Client: A methionine on one strand of the target, an N-acetyltransferase from a Trueperaceae bacterium, is surrounded by side chains from my nanobody. The chains are numbered sequentially, without antibody numbering.

Target: MSRASSSSEPEVKHNPAQQRFEIVLEEGTAVLVYMKVGDTLIFHHTEVPEALEGKGLASLLAKTGLDFVRENHITAGALCPFVKGYVEKHPEYQDLIKLRH

Starting nanobody: QVQLVESGGRLVQTGGSLRLSCAASGDISGIRFYGWFRQAPGKEREFVAAIIVRGGGPYYADSVAGRFTISRDNAKNTVALQMNSLKPEDTAIYYCAAVVFIHSVGPKEYWGQGTQVTVSS

The two are predicted to dock like this:
């Protein structure tokens, strides 16, 4: 099946081989990158290409990654500033966070 | 390519202190994050501490917060882990890691060979 080329319908893919969640669009790829250590996903990098800024992609990536952590009964580390800020605004994820500042 | 070489691991008594060092060489300009990780026999590797090159931190695992300090010396391209108030449960092989984000398709992790820390009771 061909992928829709519209930028208004972003899909988050989990790429375990590259240890990232990604949104692939014509204008670029937004990513949330982690390092898996034991039963913890350490989110250490969020990047959204300049052309894709302002579309809520980083929030969608963070939500998807944190929901994955909850669904798999594991924990998270919020090392990147975006995910740290996201968890501060969405306290329902705070019980998943294993690392402290 | 990045090379990481840890040093400083040894036998110490409970309550003692130890400083680990990690020297980074090679293509180090793209490193986004340095970390210390450890693995005890029969256990999975676990996070200890991290420092983000252009960002927040330092960050620590709950088990070491208040006892360990990660620091970075840009001039020497080294990352250190000062370990105080050591406990037998800190016994492990300690690994330095660096993560480079390659814009093309994702992260690349570089790991040292590890240095053994043994804390006797």
């Amino acid at each position: 099946m061909s992928r829709a080329s519209s930028s208004s319908e972003p899909e988050v893919k989990h790429n375990p081989a590259q240890q990232r969640f990604e949104i692939v669009l014509e204008e670029g790829t937004a990513v949330l990158v982690y390092m898996k250590v034991g039963d913890t996903l350490i989110f250490h990098h969020t990047e959204v290409p300049e052309a894709l800024e302002g579309k809520g992609l980083a929030s969608l990536l963070a939500k998807t990654g944190l929901d994955f952590v909850r669904e798999n009964h594991i924990t998270a580390g919020a090392l990147c500033p975006f995910v740290k800020g996201y968890v501060e605004k969405h306290p329902e994820y705070q019980d998943l966070i294993k690392l402290r500042h | 390519q990045v090379q990481l070489v840890e040093s400083g691991g040894r036998l110490v008594q409970t309550g003692g202190s130890l400083r680990l060092s990690c020297a980074a060489s090679g293509d180090i300009s793209g490193i986004r994050f340095y970390g210390w990780f450890r693995q005890a026999p029969g256990k999975e590797r676990e996070f200890v501490a991290a420092i983000i090159v252009r960002g927040g931190g330092p960050y620590y695992a709950d088990s070491v917060a208040g006892r360990f300090t990660i620091s970075r010396d840009n001039a020497k391209n080294t990352v250190a882990l000062q370990m105080n108030s050591l406990k037998p449960e800190d016994t492990a092989i300690y690994y330095c890691a660096a993560v480079v984000f390659i814009h093309s398709v994702g992260p690349k992790e570089y790991w040292g060979q590890g240095t053994q820390v043994t804390v006797s009771s």

Consultant: That is target M35, which meets binder F33, F37, V99, E109 and W111. Every structure and outcome here is computed, with no laboratory measurement behind it. Each variant is built on the best design so far and compared with it.

Client: How does binding shift, if at all, with P58T/F101M?

Consultant: It is predicted to shift upward, and both mutations are kept. In CDR2, P58 only grazes target H101, whereas T58 forms a backbone hydrogen bond to it. In CDR3, M101 keeps the phenylalanine's packing on target V33 but gives up target H45. Replacing proline frees the backbone, which may help, though either mutation could be responsible.

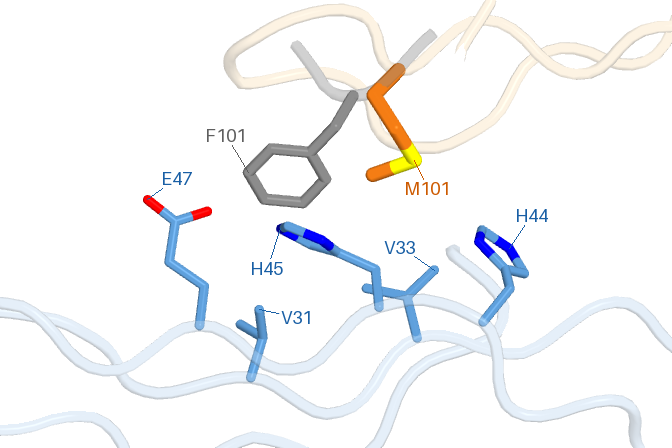
F101M near target V33, H44 and H45, with the old side chain gray, the new one orange and target residues blue. Only one of the repeated predictions is pictured each time, with dashes for its possible hydrogen bonds; a bond that most other predictions lack is treated as absent in the text.

Client: Is R32T/A50Q/T58E an improvement or a regression?

Consultant: A large predicted regression. It replaces R32 in CDR1, which hydrogen-bonds to the backbone of target H44, crowds a longer side chain into position 50 near target L79, and puts a charge at 58. The variant has no reliable modelled placement, so its contacts cannot tell us which mutation does the damage.

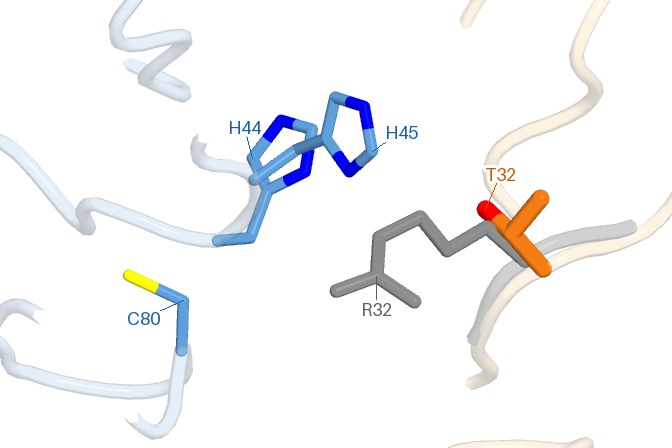
R32T laid onto the earlier design's pose, near target H44, H45 and C80.

Client: Is binding better after F33L/P107W, or not?

Consultant: Not better; it is predicted to be worse. F33 in CDR1 spans target M35, H44 and L79, while leucine reaches only H44. In CDR3, W107 adds to the proline's contact with target V33, packing on target Q19 and H44 and hydrogen-bonding to the Q18 backbone. The extra contacts may fail to repay the lost ring, or the tryptophan may carry its own cost.

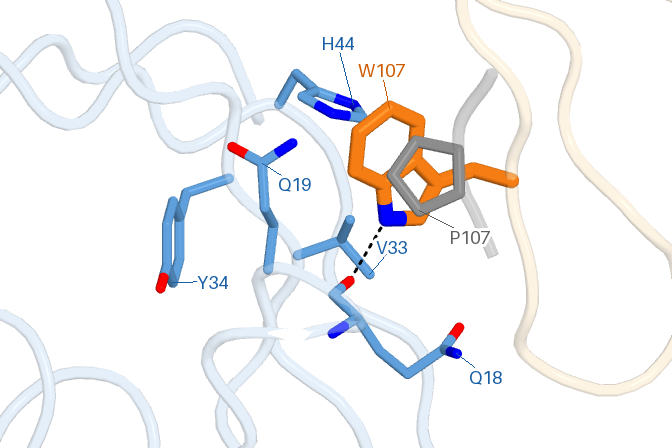
P107W near target Q18, Q19, V33 and H44.

Client: True or false: Y59E would outperform the best design so far.

Consultant: False, the two are predicted to tie, so the tyrosine stays. This CDR2 residue packs on target L79 and H101. Glutamate keeps both contacts, adding a hydrogen bond to H101 and a salt bridge with target K84. Perhaps the cost of stripping water from a charged group offsets the new bonds.

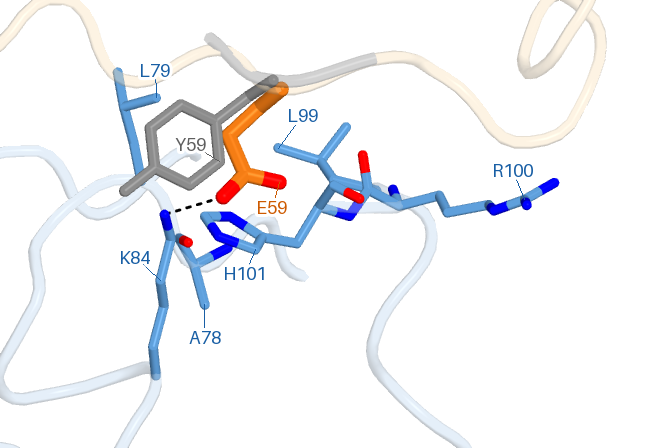
Y59E near target L79, K84 and H101.

Client: Does F33Y/Y59W/E109P leave binding intact?

Consultant: Yes, essentially untouched in the prediction, although the binder shifts position. Y33 retains only target M35, and P109 loses the glutamate's contacts with target Q19 and M35. The larger W59 spreads over target I42, G77, L79, K98 and R100, while binder F47 leaves target I42 and L99. It looks like an even trade, and none of it is kept.

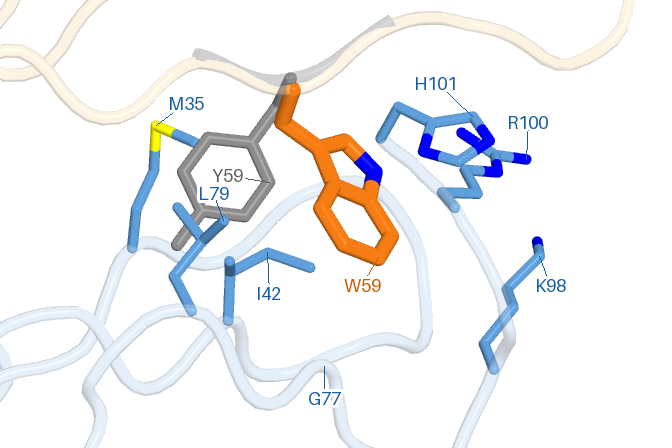
Y59W near target I42, L79, K98 and R100, with the old binder laid onto the new pose.

Client: Which way does binding move, if at all, with E109N?

Consultant: Upward, in the model, and N109 is carried forward. Like the glutamate, this CDR3 asparagine hydrogen-bonds to target Q19 and packs on target M35. In the framework, binder F37 gains target I42 and binder R45 gains target V37. A shorter, neutral side chain may sit more comfortably beside the hydrophobic methionine.

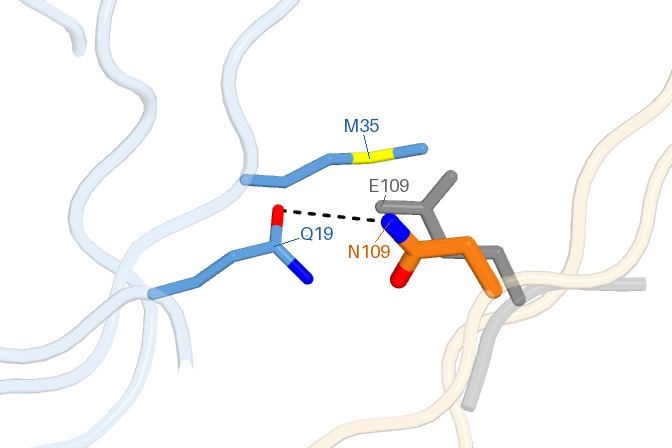
E109N near target Q19 and M35.

Client: Does F33H/Y59F/N109P count as an improvement or a regression?

Consultant: A severe regression is predicted, with no dependable binding pose. The mutations put a more polar ring against target M35 and L79, remove the hydroxyl from Y59, which hydrogen-bonds to the L79 backbone, and take away the amide facing target Q19. Their separate effects cannot be untangled.

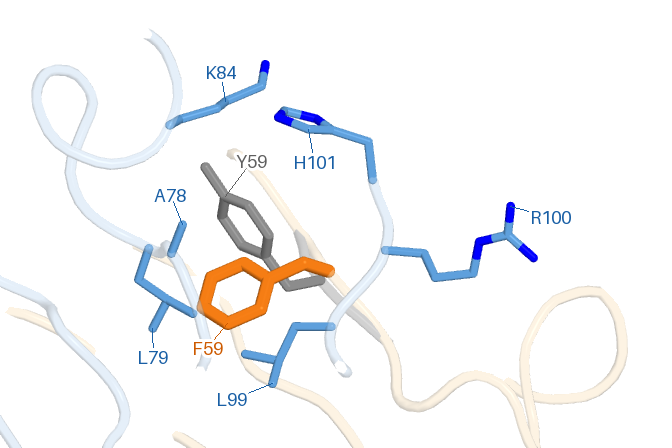
Y59F laid onto the earlier design's pose, near target L79 and H101.

Client: Is binding better after R32H?

Consultant: Better, yes, by prediction, and H32 stays. Both residues hydrogen-bond to the backbone of target H44, but arginine packs on target H45, whereas histidine packs on H44 itself. A compact ring may hold that bond with less loss of freedom than a long, flexible side chain.

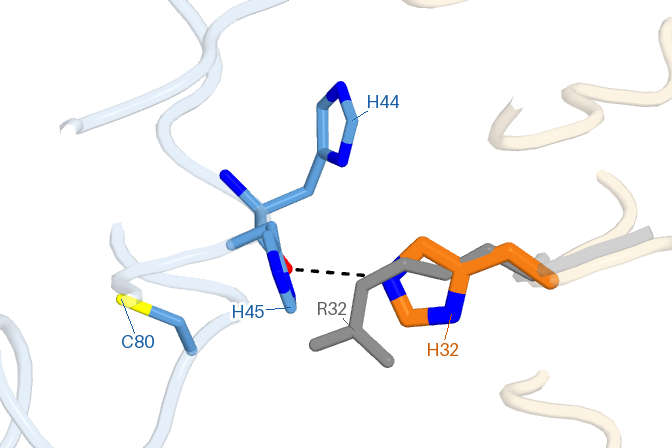
R32H near target H44 and H45.

Client: True or false: S104P/V105I/P107S would beat the best design so far.

Consultant: True, it is expected to, and all three CDR3 mutations are kept. V105 only brushes target Q18, while I105 packs on target V31 and forms a backbone hydrogen bond to target R20. P104 lightly touches R20, where serine had no steady contact, and S107 gives up most of the proline's packing on target Q19 and V33. Moving the proline plausibly reshapes the loop to meet these strands, but no single mutation can take the credit.

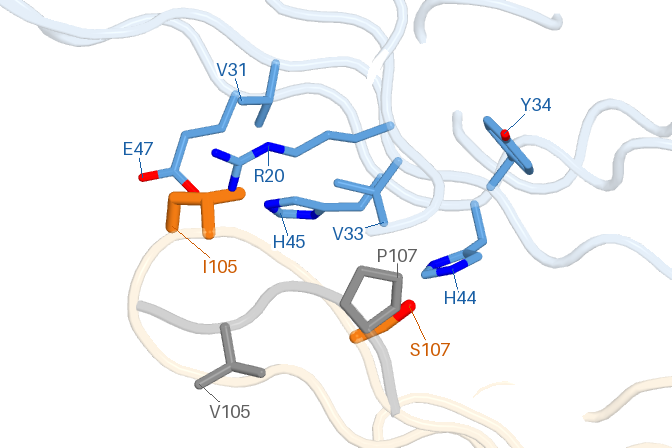
V105I and P107S near target R20, V31 and V33, with the old binder laid onto the new pose.

Client: Does F33L on its own leave binding intact?

Consultant: No, it impairs predicted binding. Leucine again holds target H44 and loses M35 and L79, and this time no other mutation clouds the comparison. Being hydrophobic is apparently not enough here: the broad phenylalanine ring bridges residues that leucine cannot reach together.

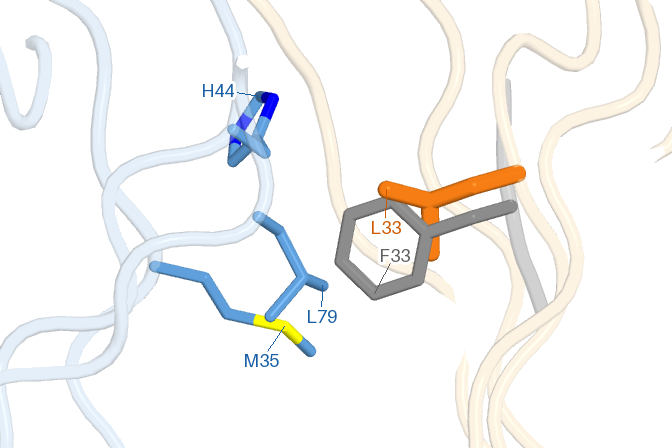
F33L near target M35, H44 and L79.

Client: Does binding shift with Y34I?

Consultant: It doesn't shift appreciably in the prediction, and Y34 remains. Although it neighbors binder F33 in CDR1, neither tyrosine nor isoleucine makes steady contact with the target here, which fits the lack of effect.

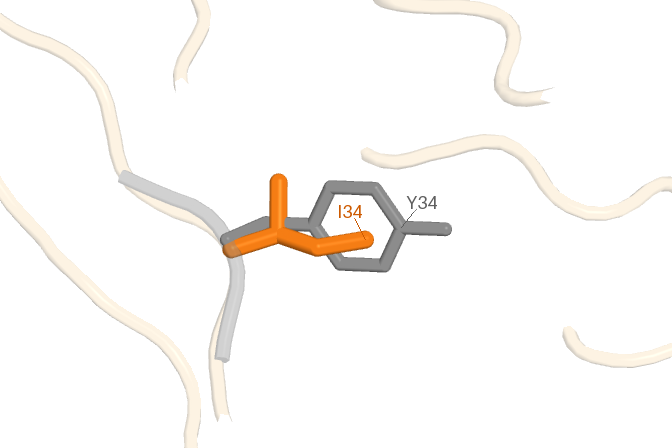
Y34I, with no target residue close enough to be drawn.

Client: Improvement or regression with F33L/I105T/N109D?

Consultant: A predicted regression. L33 once more loses target M35 and L79. T105 keeps the contacts with target R20 and V31 and adds a hydrogen bond to R20, while D109 bonds to target Q19 but returns a negative charge beside M35. Since F33L is harmful alone, we can only say that the other two do not rescue it.

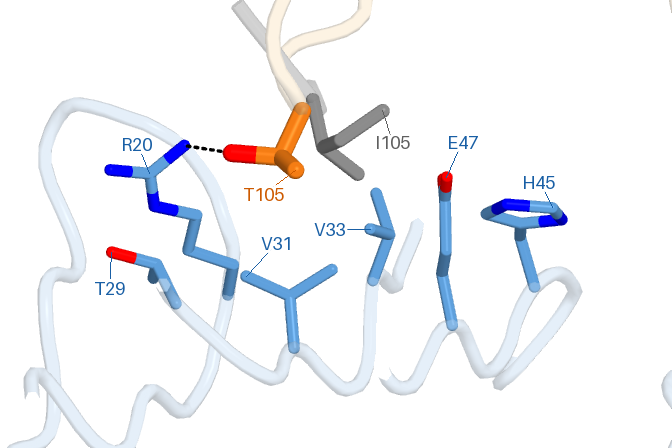
I105T near target R20, T29 and V31.

Client: Is binding better after I52A, or not?

Consultant: It is computed to be worse. I52 in CDR2 packs on target L79, and alanine is too short to keep any steady contact. This suggests that covering that loop leucine with a sizable hydrophobic side chain matters.

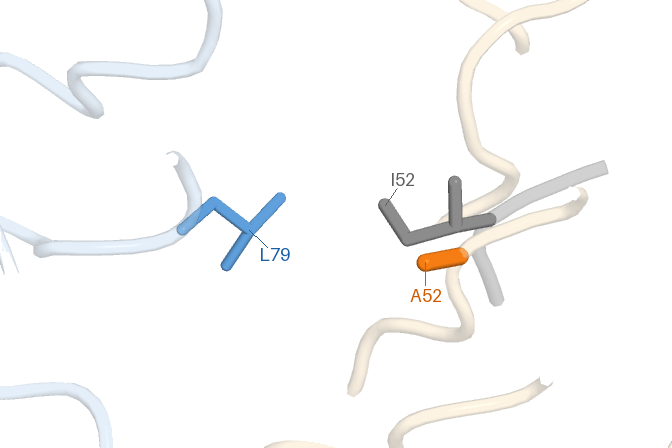
I52A near target L79.

Client: True or false: F33Y/V99M/M101N would outperform the best design so far.

Consultant: False, it is predicted to underperform badly. Y33 keeps all the phenylalanine's partners, and N101 adds a hydrogen bond to target H45, on which M101 now packs. However, V99 in CDR3 touches target M35 and H44, while M99 holds only H44, and binder I105 loses target V31. Disturbed CDR3 packing may contribute, but the contacts do not fully explain so large a drop.

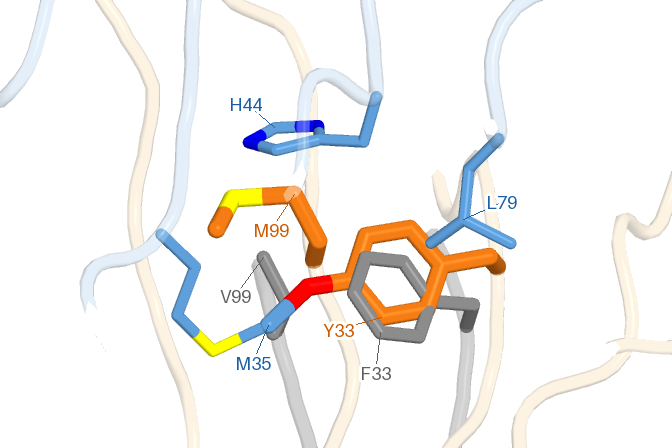
F33Y and V99M near target M35, H44 and L79.

Client: Does V99T leave binding intact?

Consultant: No, predicted binding suffers. Threonine has nearly the shape of valine, with a hydroxyl replacing one methyl group, yet it makes only faint contact with target M35 and H44. The likely lesson is that this spot needs a nonpolar surface as well as the right size.

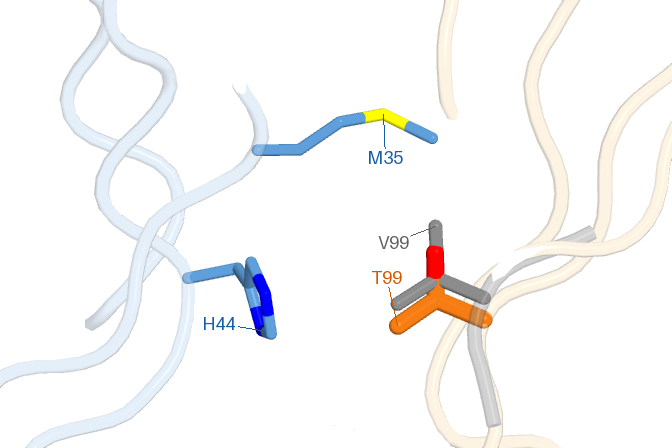
V99T near target M35 and H44.

Client: How does binding shift, if at all, with G57S/K108Y?

Consultant: No real shift is predicted, so neither is adopted. In CDR2, S57 just brushes target H101, where glycine had no steady contact. Position 108 in CDR3 makes none as lysine or tyrosine, so both mutations seem peripheral.

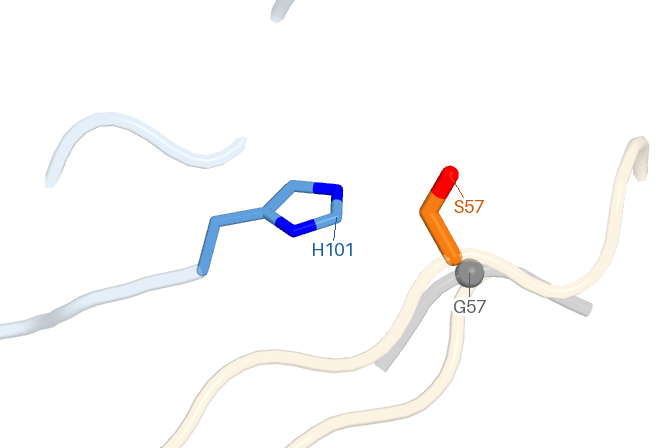
G57S near target H101.

Client: Is I105V/S107P/N109D an improvement or a regression?

Consultant: A regression, according to the model. Two starting residues return, and although P107 regains target V33, V105 loses the backbone bond to target R20 and the packing on V31. D109 still rests on target M35. The result fits the earlier gain from reshaping CDR3, though the added charge could also contribute.

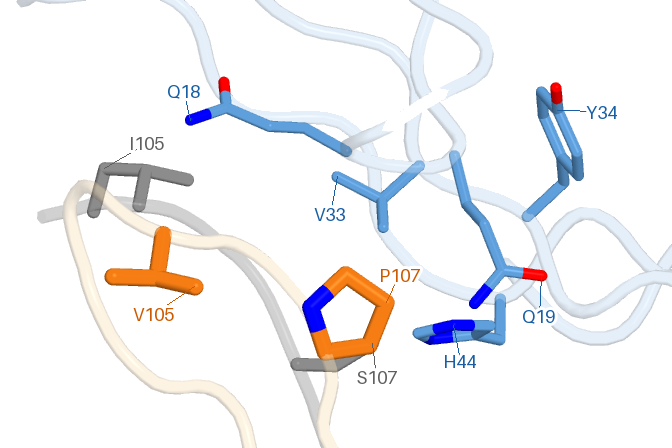
I105V and S107P near target Q18, Q19 and V33, with the old binder laid onto the new pose.

Client: Is binding better after S107R?

Consultant: No, the prediction is worse. Serine hardly touches target V33 and H44, whereas arginine packs on target Q19 and V33 and hydrogen-bonds to the Q18 backbone, much as tryptophan did. Binder W111 loses target V37, but that also happens in harmless variants. The contacts leave the decline unexplained; bulk here may strain the loop.

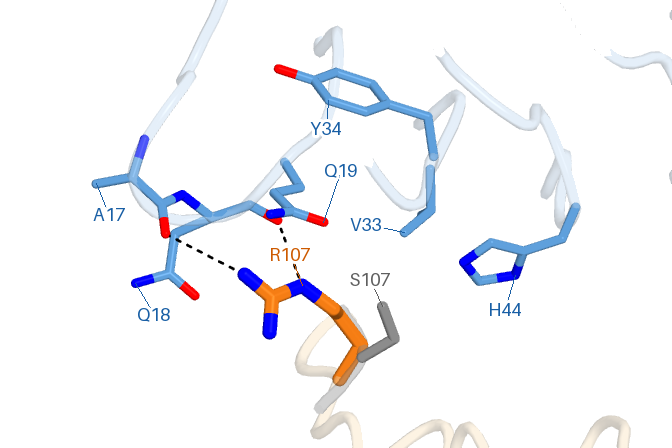
S107R near target Q18, Q19 and V33.

Client: True or false: G57S/Y59F/H103T would outperform the best design so far.

Consultant: True, it is predicted to, and all three are kept. F59 loses the hydrogen bond to the backbone of target L79 but still packs on L79 and H101, and S57 grazes target H101. Position 103 in CDR3 has no steady contact before or after, yet neighboring binder P104 gains a backbone hydrogen bond to target H45 and packs on target E47. T103 may help the loop settle, though its effect is not isolated.

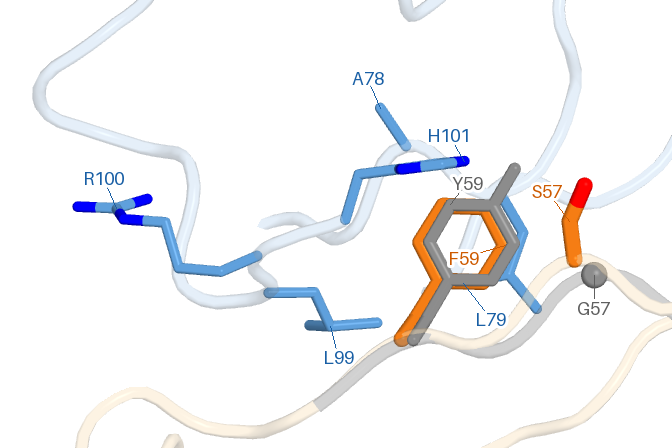
Y59F and G57S near target L79, R100 and H101.

Client: Which design comes out best overall?

Consultant: That last variant, carrying R32H/G57S/P58T/Y59F/F101M/H103T/S104P/V105I/P107S/E109N. It is predicted to bind far better than the starting nanobody, with a confidently modelled interface.

Final nanobody: QVQLVESGGRLVQTGGSLRLSCAASGDISGIHFYGWFRQAPGKEREFVAAIIVRGGSTFYADSVAGRFTISRDNAKNTVALQMNSLKPEDTAIYYCAAVVMITPIGSKNYWGQGTQVTVSS

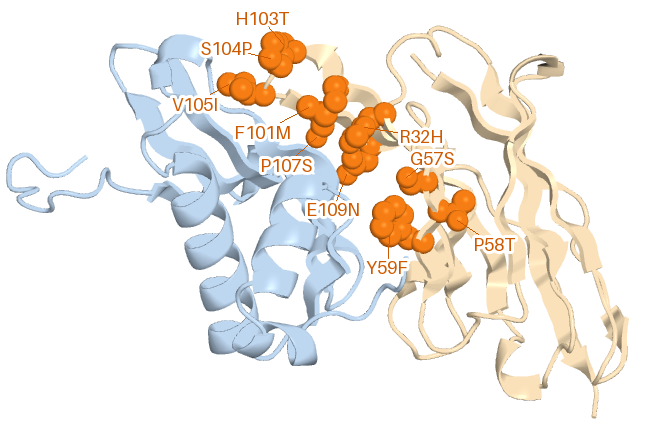
The final complex, with the target pale blue, the binder pale orange and side chains that differ from the start as orange spheres.

Client: What does this target want from a binder?

Consultant: The predictions favor close nonpolar packing over target M35, H44 and L79: a phenylalanine ring at binder 33, valine at 99 and a substantial hydrophobic residue such as isoleucine at 52. Around these, they favor histidine at 32, bonded to the target H44 backbone, and neutral asparagine at 109. They also favor a CDR3 with P104, I105 and S107, whose backbone bonds to target H45 and R20, though that evidence comes from combined mutations.

Binder F37, F47 and W111 extend the hydrophobic contact across target M35, V37, I42 and L99, and binder Y60 and D62 hold target R100, but none of these is tested by mutation. Binder position 59 accepts several side chains that keep contact with target L79, and the substitutions at 34 and 108 appear to matter little.

The predictions argue against shrinking binder residues 33 or 52, making 99 polar, or placing a long, charged side chain at 107. Extra hydrogen bonds alone are a poor guide, since several variants gain them with no improvement in predicted binding.